Interviewer: The target is a BACON domain-containing protein from Prevotella sp.: MKWTSDRPGDPRKITATAEGGTYQLKCTNYGRPWIDNVTSQDTTIFGSSKEQDFRHIKYDWYDVLAKENTFYITLLPNTTGKERKLSIVVTAGDIFDHIEVTQNK

The starting nanobody, numbered sequentially along its chain, is: QVQLVETGGGLVQPGGSLKLSCAASGSTSSIDLMGWYRQAPGKQRELVATMTSDGGTYSEDSVKGRFTISRDNAKNTVYLQMNSLKPEDTAVYYCNARDKYDREKAYWGQGTQVTVSS

Co-folded model of the target and the binder:
């Protein structure tokens, strides 16, 4: 899958501030990719779970939203005193990709 | 190691109904998520509906209220009941299954044609 964003470097590798906020990236070669799962530490939330969907996974400190080809990743402020990470698995069916988010302490 | 066989496609008039079936065979103990995708002419493949072995379901907004996914775990078979069919539902429908431990390992059927035309 191919990506673009308004940030420098690889759109799939996001370094977020401790304050959080919303980060976005666009898939340029698939029109309606979706979220398979999101992992934070040892907890994985699947889009197929009864409380979630493939276009919106909200859990704990993160909110991942897929609108058409655009993904919006919203983070709460990091008050843990430690760096924290998300691994987001996205797909267009036969093809998968990974978005990695590191939120500063 | 997993084979998926779809049945139940065909030609139907608008407002009609079809029921698709997908039977899984082979090393089926590793399968959890099963579902249906479709690809219309000139469009990319899109998700339609999925179901986990424990009964969790998802359906795209375009088919909610019209399509119902169900599953017989003893037969390793997933169904798609399609009601109130529209010309926009015309597509090849694919069965999909995901490995329980390696979610990126997917199994696909060959597809079954659904045509909604007056």
């Amino acid at each position: 899958m191919k990506w673009t964003s308004d940030r420098p470097g690889d759109p799939r590798k996001i370094t977020a501030t401790a304050e959080g906020g919303t980060y976005q990236l666009k898939c340029t070669n698939y029109g309606r990719p979706w979220i398979d799962n999101v992992t934070s530490q040892d907890t994985t939330i699947f889009g197929s779970s009864k409380e979630q969907d493939f276009r919106h996974i909200k859990y704990d400190w993160y909110d991942v939203l897929a609108k058409e080809n655009t993904f919006y990743i919203t983070l709460l402020p990091n008050t843990t005193g430690k760096e924290r990470k998300l691994s987001i698995v996205v797909t267009a069916g036969d093809i998968f990709d990974h978005i990695e988010v590191t939120q500063n302490k | 190691q997993v084979q998926l066989v779809e049945t139940g496609g065909g030609l139907v008039q608008p407002g009609g109904s079809l029921k698709l079936s997908c039977a899984a065979s082979g090393s089926t103990s590793s399968i959890d998520l099963m579902g249906w995708y479709r690809q219309a002419p000139g469009k990319q493949r899109e998700l339609v509906a999925t179901m986990t072995s424990d009964g969790g379901t998802y359906s795209e907004d375009s088919v909610k209220g019209r399509f119902t996914i169900s599953r017989d775990n003893a037969k390793n078979t997933v169904y798609l009941q399609m009601n109130s069919l529209k010309p926009e539902d015309t597509a090849v429908y694919y069965c999909n299954a995901r490995d329980k431990y390696d979610r990126e390992k997917a199994y696909w059927g060959q597809g079954t044609q659904v045509t909604v035309s007056s």

Designer: All structures and effects on binding here are a model's predictions, not measurements.

Interviewer: Up, down, or flat: binding after Glu104→Asp?

Designer: Down, the model predicts. In CDR3, Glu104 rests against target Phe96 and hydrogen-bonds to target His98. Aspartate keeps the charge but is one carbon shorter, so it may not reach them. The candidate has no reliable bound structure in which to check that.

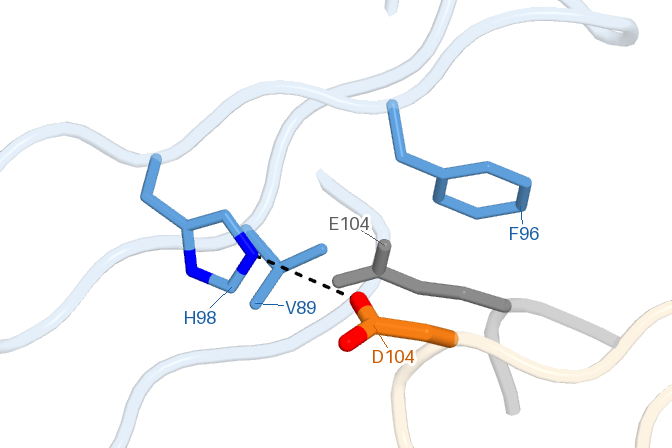
Glu104→Asp, with the old side chain in gray, the new in orange, and target Val89, Phe96 and His98 in blue. In every panel, a dashed line is a polar contact in that particular model; only those that persist from model to model count as bonds in the text.

Interviewer: How would you describe the impact of Leu33→Phe on binding?

Designer: Negligible, by prediction. This CDR1 residue trades contact with target Ser48 for contact with target Phe54, perhaps an even exchange. The starting design remains the baseline.

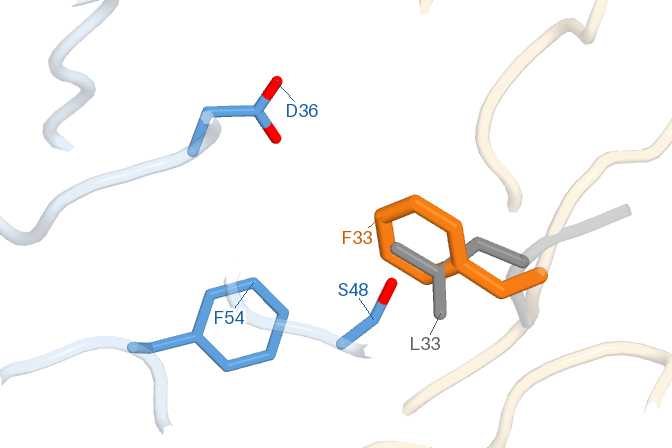
Leu33→Phe beside target Asp36, Ser48 and Phe54.

Interviewer: Tell me if Thr52→Ser + Tyr58→Leu compromises binding.

Designer: It doesn't; predicted binding strengthens, and this CDR2 pair enters the baseline. Thr52 only grazes target Ser48, whereas serine sits against it and hydrogen-bonds to its backbone. Leu58 keeps target Phe54 and exchanges target Asp53 for Trp34, plausibly a better hydrophobic fit. Binder Asp32 also gains a hydrogen bond to target Ser48, though binder Gln44 loses its bonds to the target backbone. This candidate alone can't divide the credit.

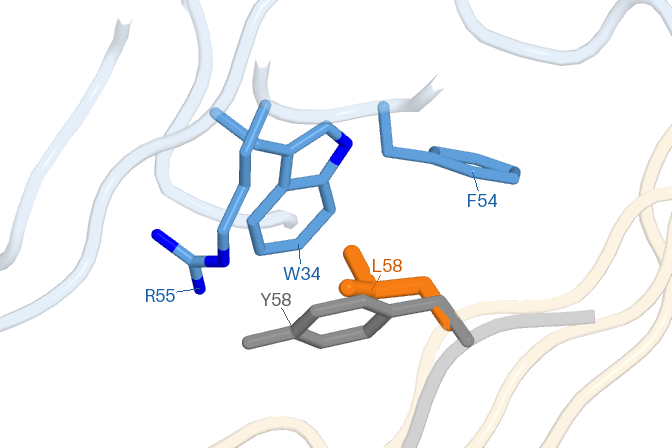
Tyr58→Leu with target Trp34, Phe54 and Arg55, the old binder overlaid on the new pose.

Interviewer: How does Ser52→Leu + Leu58→Tyr look for binding?

Designer: Very poor; modelled binding deteriorates sharply, with no dependable placement on the target. This candidate differs from the starting design only by leucine at 52, so I suspect that side chain is too bulky beside target Ser48.

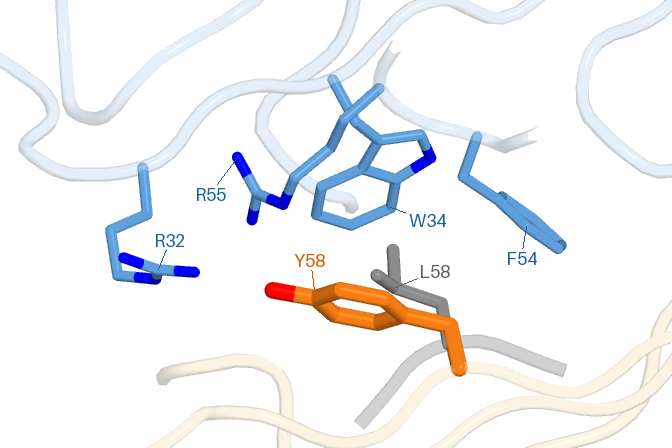
Leu58→Tyr with target Arg32, Trp34, Phe54 and Arg55, the candidate overlaid on the earlier pose.

Interviewer: Identify the impact of Gly56→Asn on binding strength.

Designer: Predicted strength increases, and Asn56 joins the baseline. Glycine at this CDR2 position hardly reaches the target. Asparagine hydrogen-bonds to the backbone of target Gly47, Ser49 and Gln52 and nestles against target Ser48 and Phe54. An amide both donates and accepts hydrogen bonds, which probably suits this loop's available backbone.

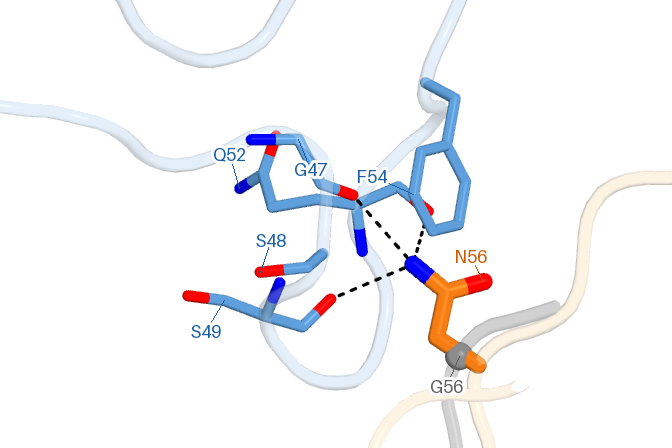
Gly56→Asn with target Gly47, Ser48, Ser49, Gln52 and Phe54.

Interviewer: Is binding up, down, or flat after Thr57→Leu + Arg103→Val?

Designer: Down, as computed. Position 57 in CDR2 only brushes target Phe54 either way. In CDR3, Arg103 forms a salt bridge with target Asp36 and leans on target Phe46, while the short valine scarcely meets the surface. Binder Arg98 takes over the bridge, apparently without making up the loss. Position 103 seems the likelier cause, but it isn't isolated.

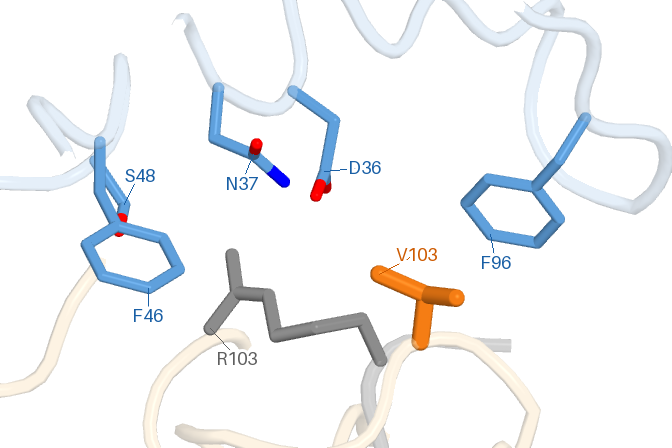
Arg103→Val with target Asp36, Asn37, Phe46 and Phe96.

Interviewer: How would you describe the impact of Asp32→Tyr + Asp54→Leu?

Designer: Negative, the prediction suggests. In CDR1, Asp32 hydrogen-bonds to target Ser48, and tyrosine bonds to target Asp36 instead. In CDR2, Asp54 lies against target Lys50, a contact leucine mostly gives up. Removing a negative charge beside lysine may be the cost, though either substitution could contribute.

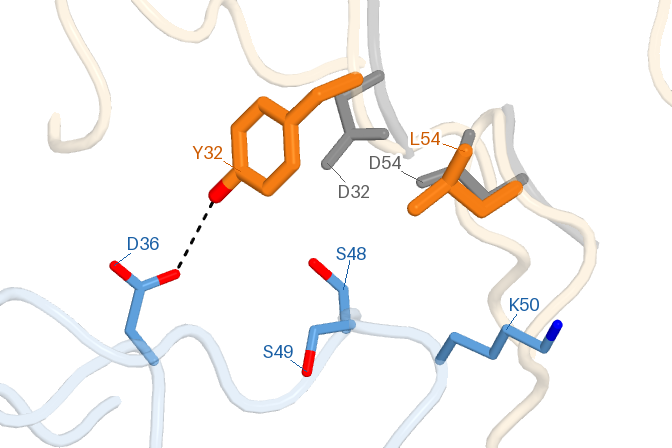
Asp32→Tyr + Asp54→Leu near target Asp36, Ser48, Ser49 and Lys50.

Interviewer: Tell me if Leu58→Val + Arg98→His compromises binding.

Designer: Yes, predicted binding is compromised. Leu58 now spans target Trp34, Phe54 and Arg55, and the shorter valine misses the last. At CDR3 position 98, histidine preserves arginine's bond to the backbone of target Gly93 and its contact with target Phe96. Binder Glu60 loses its salt bridge to target Arg32. Those losses may explain the result, but neither substitution can be singled out.

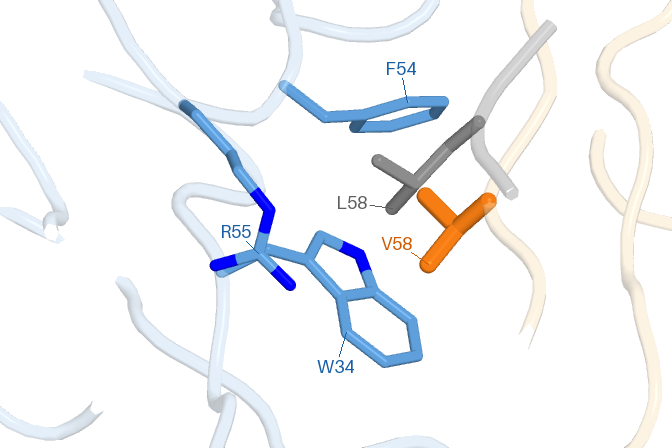
Leu58→Val with target Trp34, Phe54 and Arg55.

Interviewer: How does Leu58→Tyr look on its own?

Designer: Poor; computed binding deteriorates. Tyrosine contacts target Asp53 and Phe54, giving up Trp34 and Arg55. Some contacts appear elsewhere, but binder Asp32 and Ser52 both lose their hydrogen bonds to target Ser48. I infer that the larger ring shifts how the nanobody sits, and that Leu58 matters in its own right.

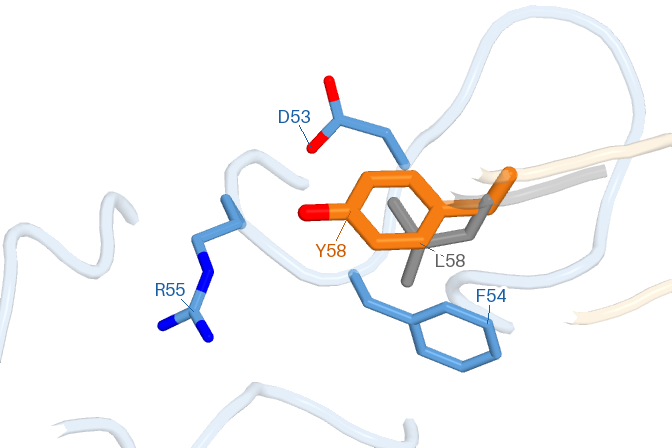
Leu58→Tyr with target Asp53, Phe54 and Arg55, the old binder overlaid on the new pose.

Interviewer: Identify the impact of Arg103→Tyr + Ala106→Met on binding strength.

Designer: Modelled strength increases, so both CDR3 substitutions carry forward. Position 103 leaves target Asp36 and Phe46, and its tyrosine lies against target Val89 and Phe96 while hydrogen-bonding to target His98. Methionine reaches target Asp94 and Phe96, where alanine has no lasting contact.

The surrounding loop rearranges. Binder Arg98 releases target Gly93 and forms a salt bridge with target Asp36, while binder Lys100 and Tyr101 cover target Phe46. The pair seems to add hydrophobic contact while neighbors take on Arg103's former partners.

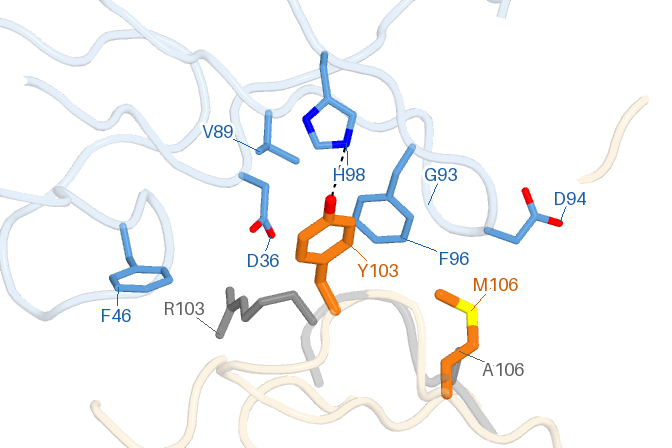
Arg103→Tyr + Ala106→Met with target Asp36, Phe46, Val89, Asp94, Phe96 and His98.

Interviewer: Up, down, or flat: binding after Asp32→Tyr + Ser53→Arg?

Designer: Up, in the prediction, and this becomes the baseline. Where Asp32 hydrogen-bonds to target Ser48, tyrosine bonds to that residue's backbone and also presses against it. Position 53 in CDR2 makes no persistent contact before or after, so the contacts don't explain any contribution from it. Binder Thr50 gains contact with target Phe54, and binder Glu60 with target Arg32. Tyr32 also appears in the weaker Leu54 candidate, so its partner substitution or the changed CDR3 may make the difference.

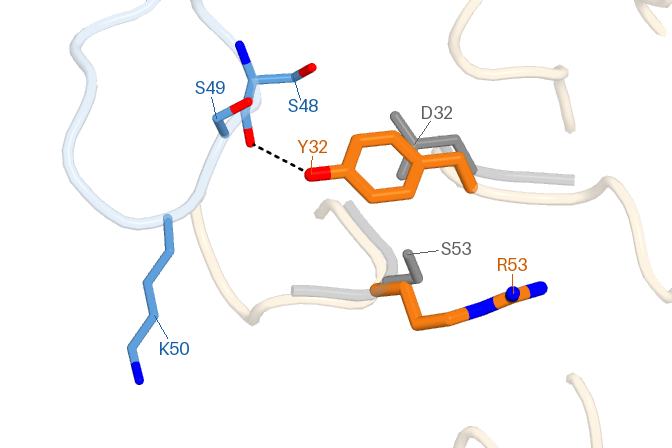
Asp32→Tyr + Ser53→Arg with target Ser48, Ser49 and Lys50.

Interviewer: How would you describe the impact of Tyr103→Arg?

Designer: Strongly negative, by prediction. Arginine returns to target Asp36 and Phe46, abandoning target Val89, Phe96 and His98. Binder Glu104 picks up the last two, but binder Tyr32 and Leu33 lose interactions with target Ser48. This reversal isolates Tyr103 as important here, probably because its ring covers a hydrophobic patch on the target's strands.

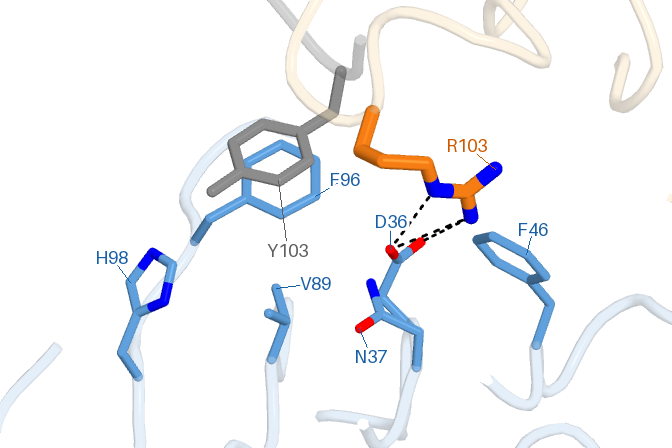
Tyr103→Arg with target Asp36, Phe46, Val89, Phe96 and His98.

Interviewer: Tell me if Asp54→Asn + Leu58→Phe compromises binding.

Designer: Yes, severely, according to the model, which finds no convincing bound arrangement. Asparagine removes the charge beside target Lys50, and phenylalanine puts a ring where leucine fits among target Trp34, Phe54 and Arg55. Either could be responsible.

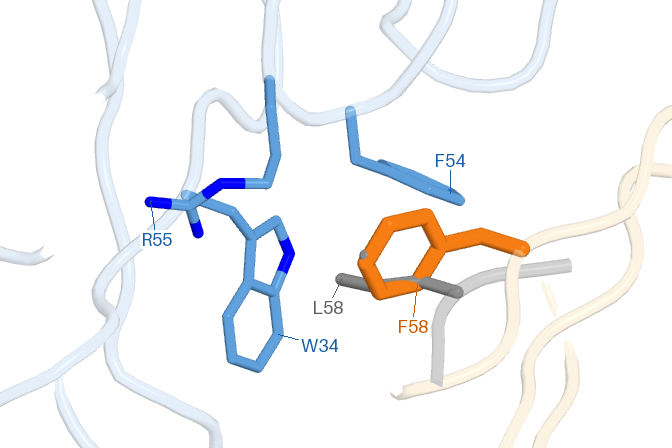
Leu58→Phe with target Trp34, Phe54 and Arg55.

Interviewer: How does Asp54→Tyr + Leu58→Tyr look for binding?

Designer: Very poor; expected binding falls steeply, and the complex is too uncertain to read contacts from. Tyr58 is already unfavorable alone in an earlier baseline, and replacing the acid beside target Lys50 with a bulky ring may compound that.

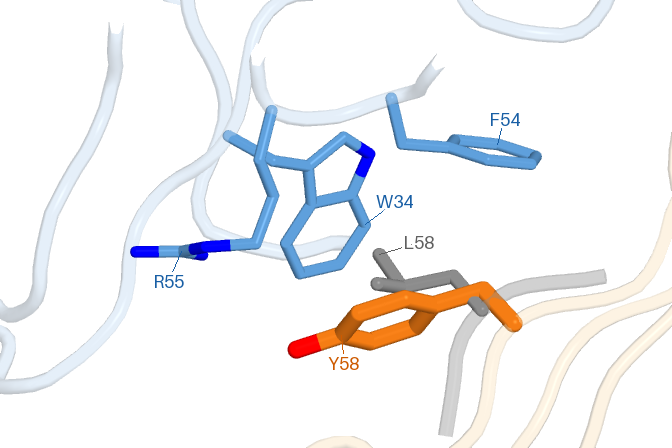
Leu58→Tyr with target Trp34, Phe54 and Arg55, the candidate overlaid on the earlier pose.

Interviewer: Identify the impact of Asp54→Gln + Lys100→Leu on binding strength.

Designer: Predicted strength decreases greatly. Gln54 stays against target Lys50 and even adds a backbone hydrogen bond, but carries no charge. In CDR3, Leu100 keeps contact with target Phe46 but lacks lysine's hydrogen bond to target Ser49. Binder Tyr32 and Leu33 also let go of target Ser48, so together the substitutions appear to loosen the hold on that loop.

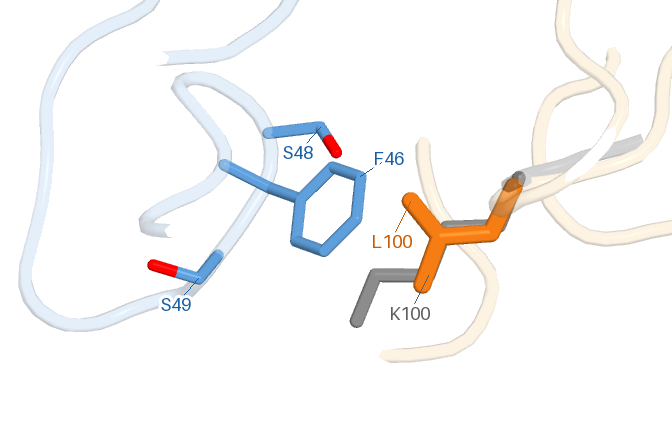
Lys100→Leu with target Phe46, Ser48 and Ser49.

Interviewer: Up, down, or flat after Arg98→Asn?

Designer: Far down, as modelled. Binder Arg98 pairs with target Asp36 and rests on target Phe96. Asparagine, short and neutral, loses the salt bridge and only skims the ring. Binder Tyr32, Gln44 and Arg45 also lose polar contacts, suggesting that Arg98 helps seat the whole interface.

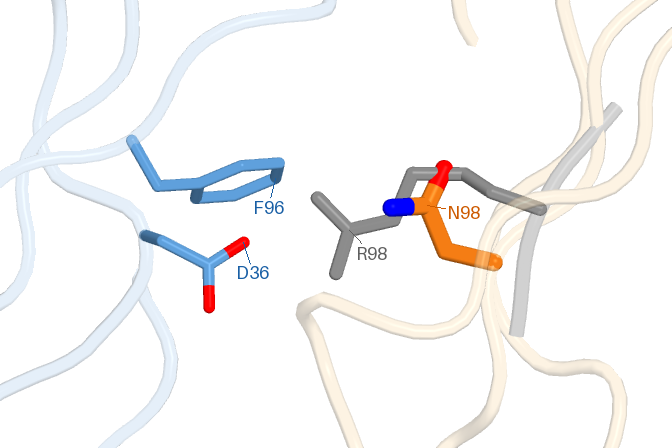
Arg98→Asn with target Asp36 and Phe96.

Interviewer: Which design comes out best overall?

Designer: The one carrying Asp32→Tyr + Thr52→Ser + Ser53→Arg + Gly56→Asn + Tyr58→Leu + Arg103→Tyr + Ala106→Met. It is predicted to bind far better than the start, with a confidently modelled interface.

Its sequence is: QVQLVETGGGLVQPGGSLKLSCAASGSTSSIYLMGWYRQAPGKQRELVATMSRDGNTLSEDSVKGRFTISRDNAKNTVYLQMNSLKPEDTAVYYCNARDKYDYEKMYWGQGTQVTVSS

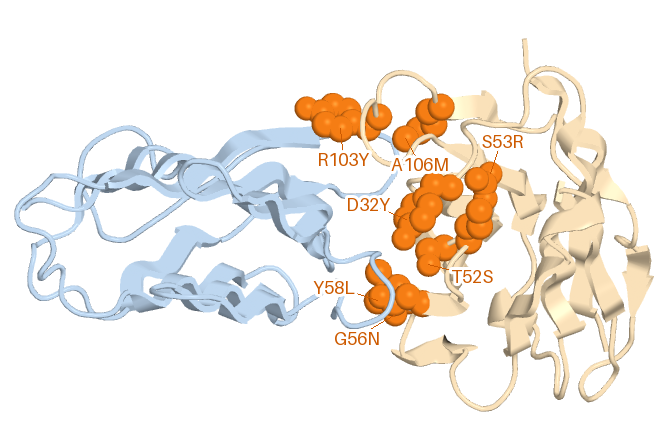
The final complex, with the target in pale blue, the binder in pale orange, and side chains that differ from the start as orange spheres.

Interviewer: What does this target want from a binder?

Designer: Along the target loop from Gly47 to Gln52, the predictions favor hydrogen bonds to the backbone. Binder Asn56 is the clearest case, with a small Ser52 and Tyr32 each supported as part of a pair. Against target Trp34, Phe54 and Arg55, they favor a medium aliphatic side chain, binder Leu58.

In CDR3, they favor a long, positive Arg98 for target Asp36 and an aromatic Tyr103 for target Val89, Phe96 and His98, accompanied by hydrophobic Met106. The framework takes part too, though no candidate varies it: binder Tyr37 and Leu47 meet target Trp34, binder Arg45 pairs with target Asp94, and binder Glu60 and Asp61 pair with target Arg32.

The predictions argue against bulk at binder position 52, rings at 58, asparagine at 98, restoring arginine at 103, and shortening Glu104. They also lean toward keeping binder Asp54 beside target Lys50 and binder Lys100 beside target Ser49, although those residues are only ever replaced alongside another substitution.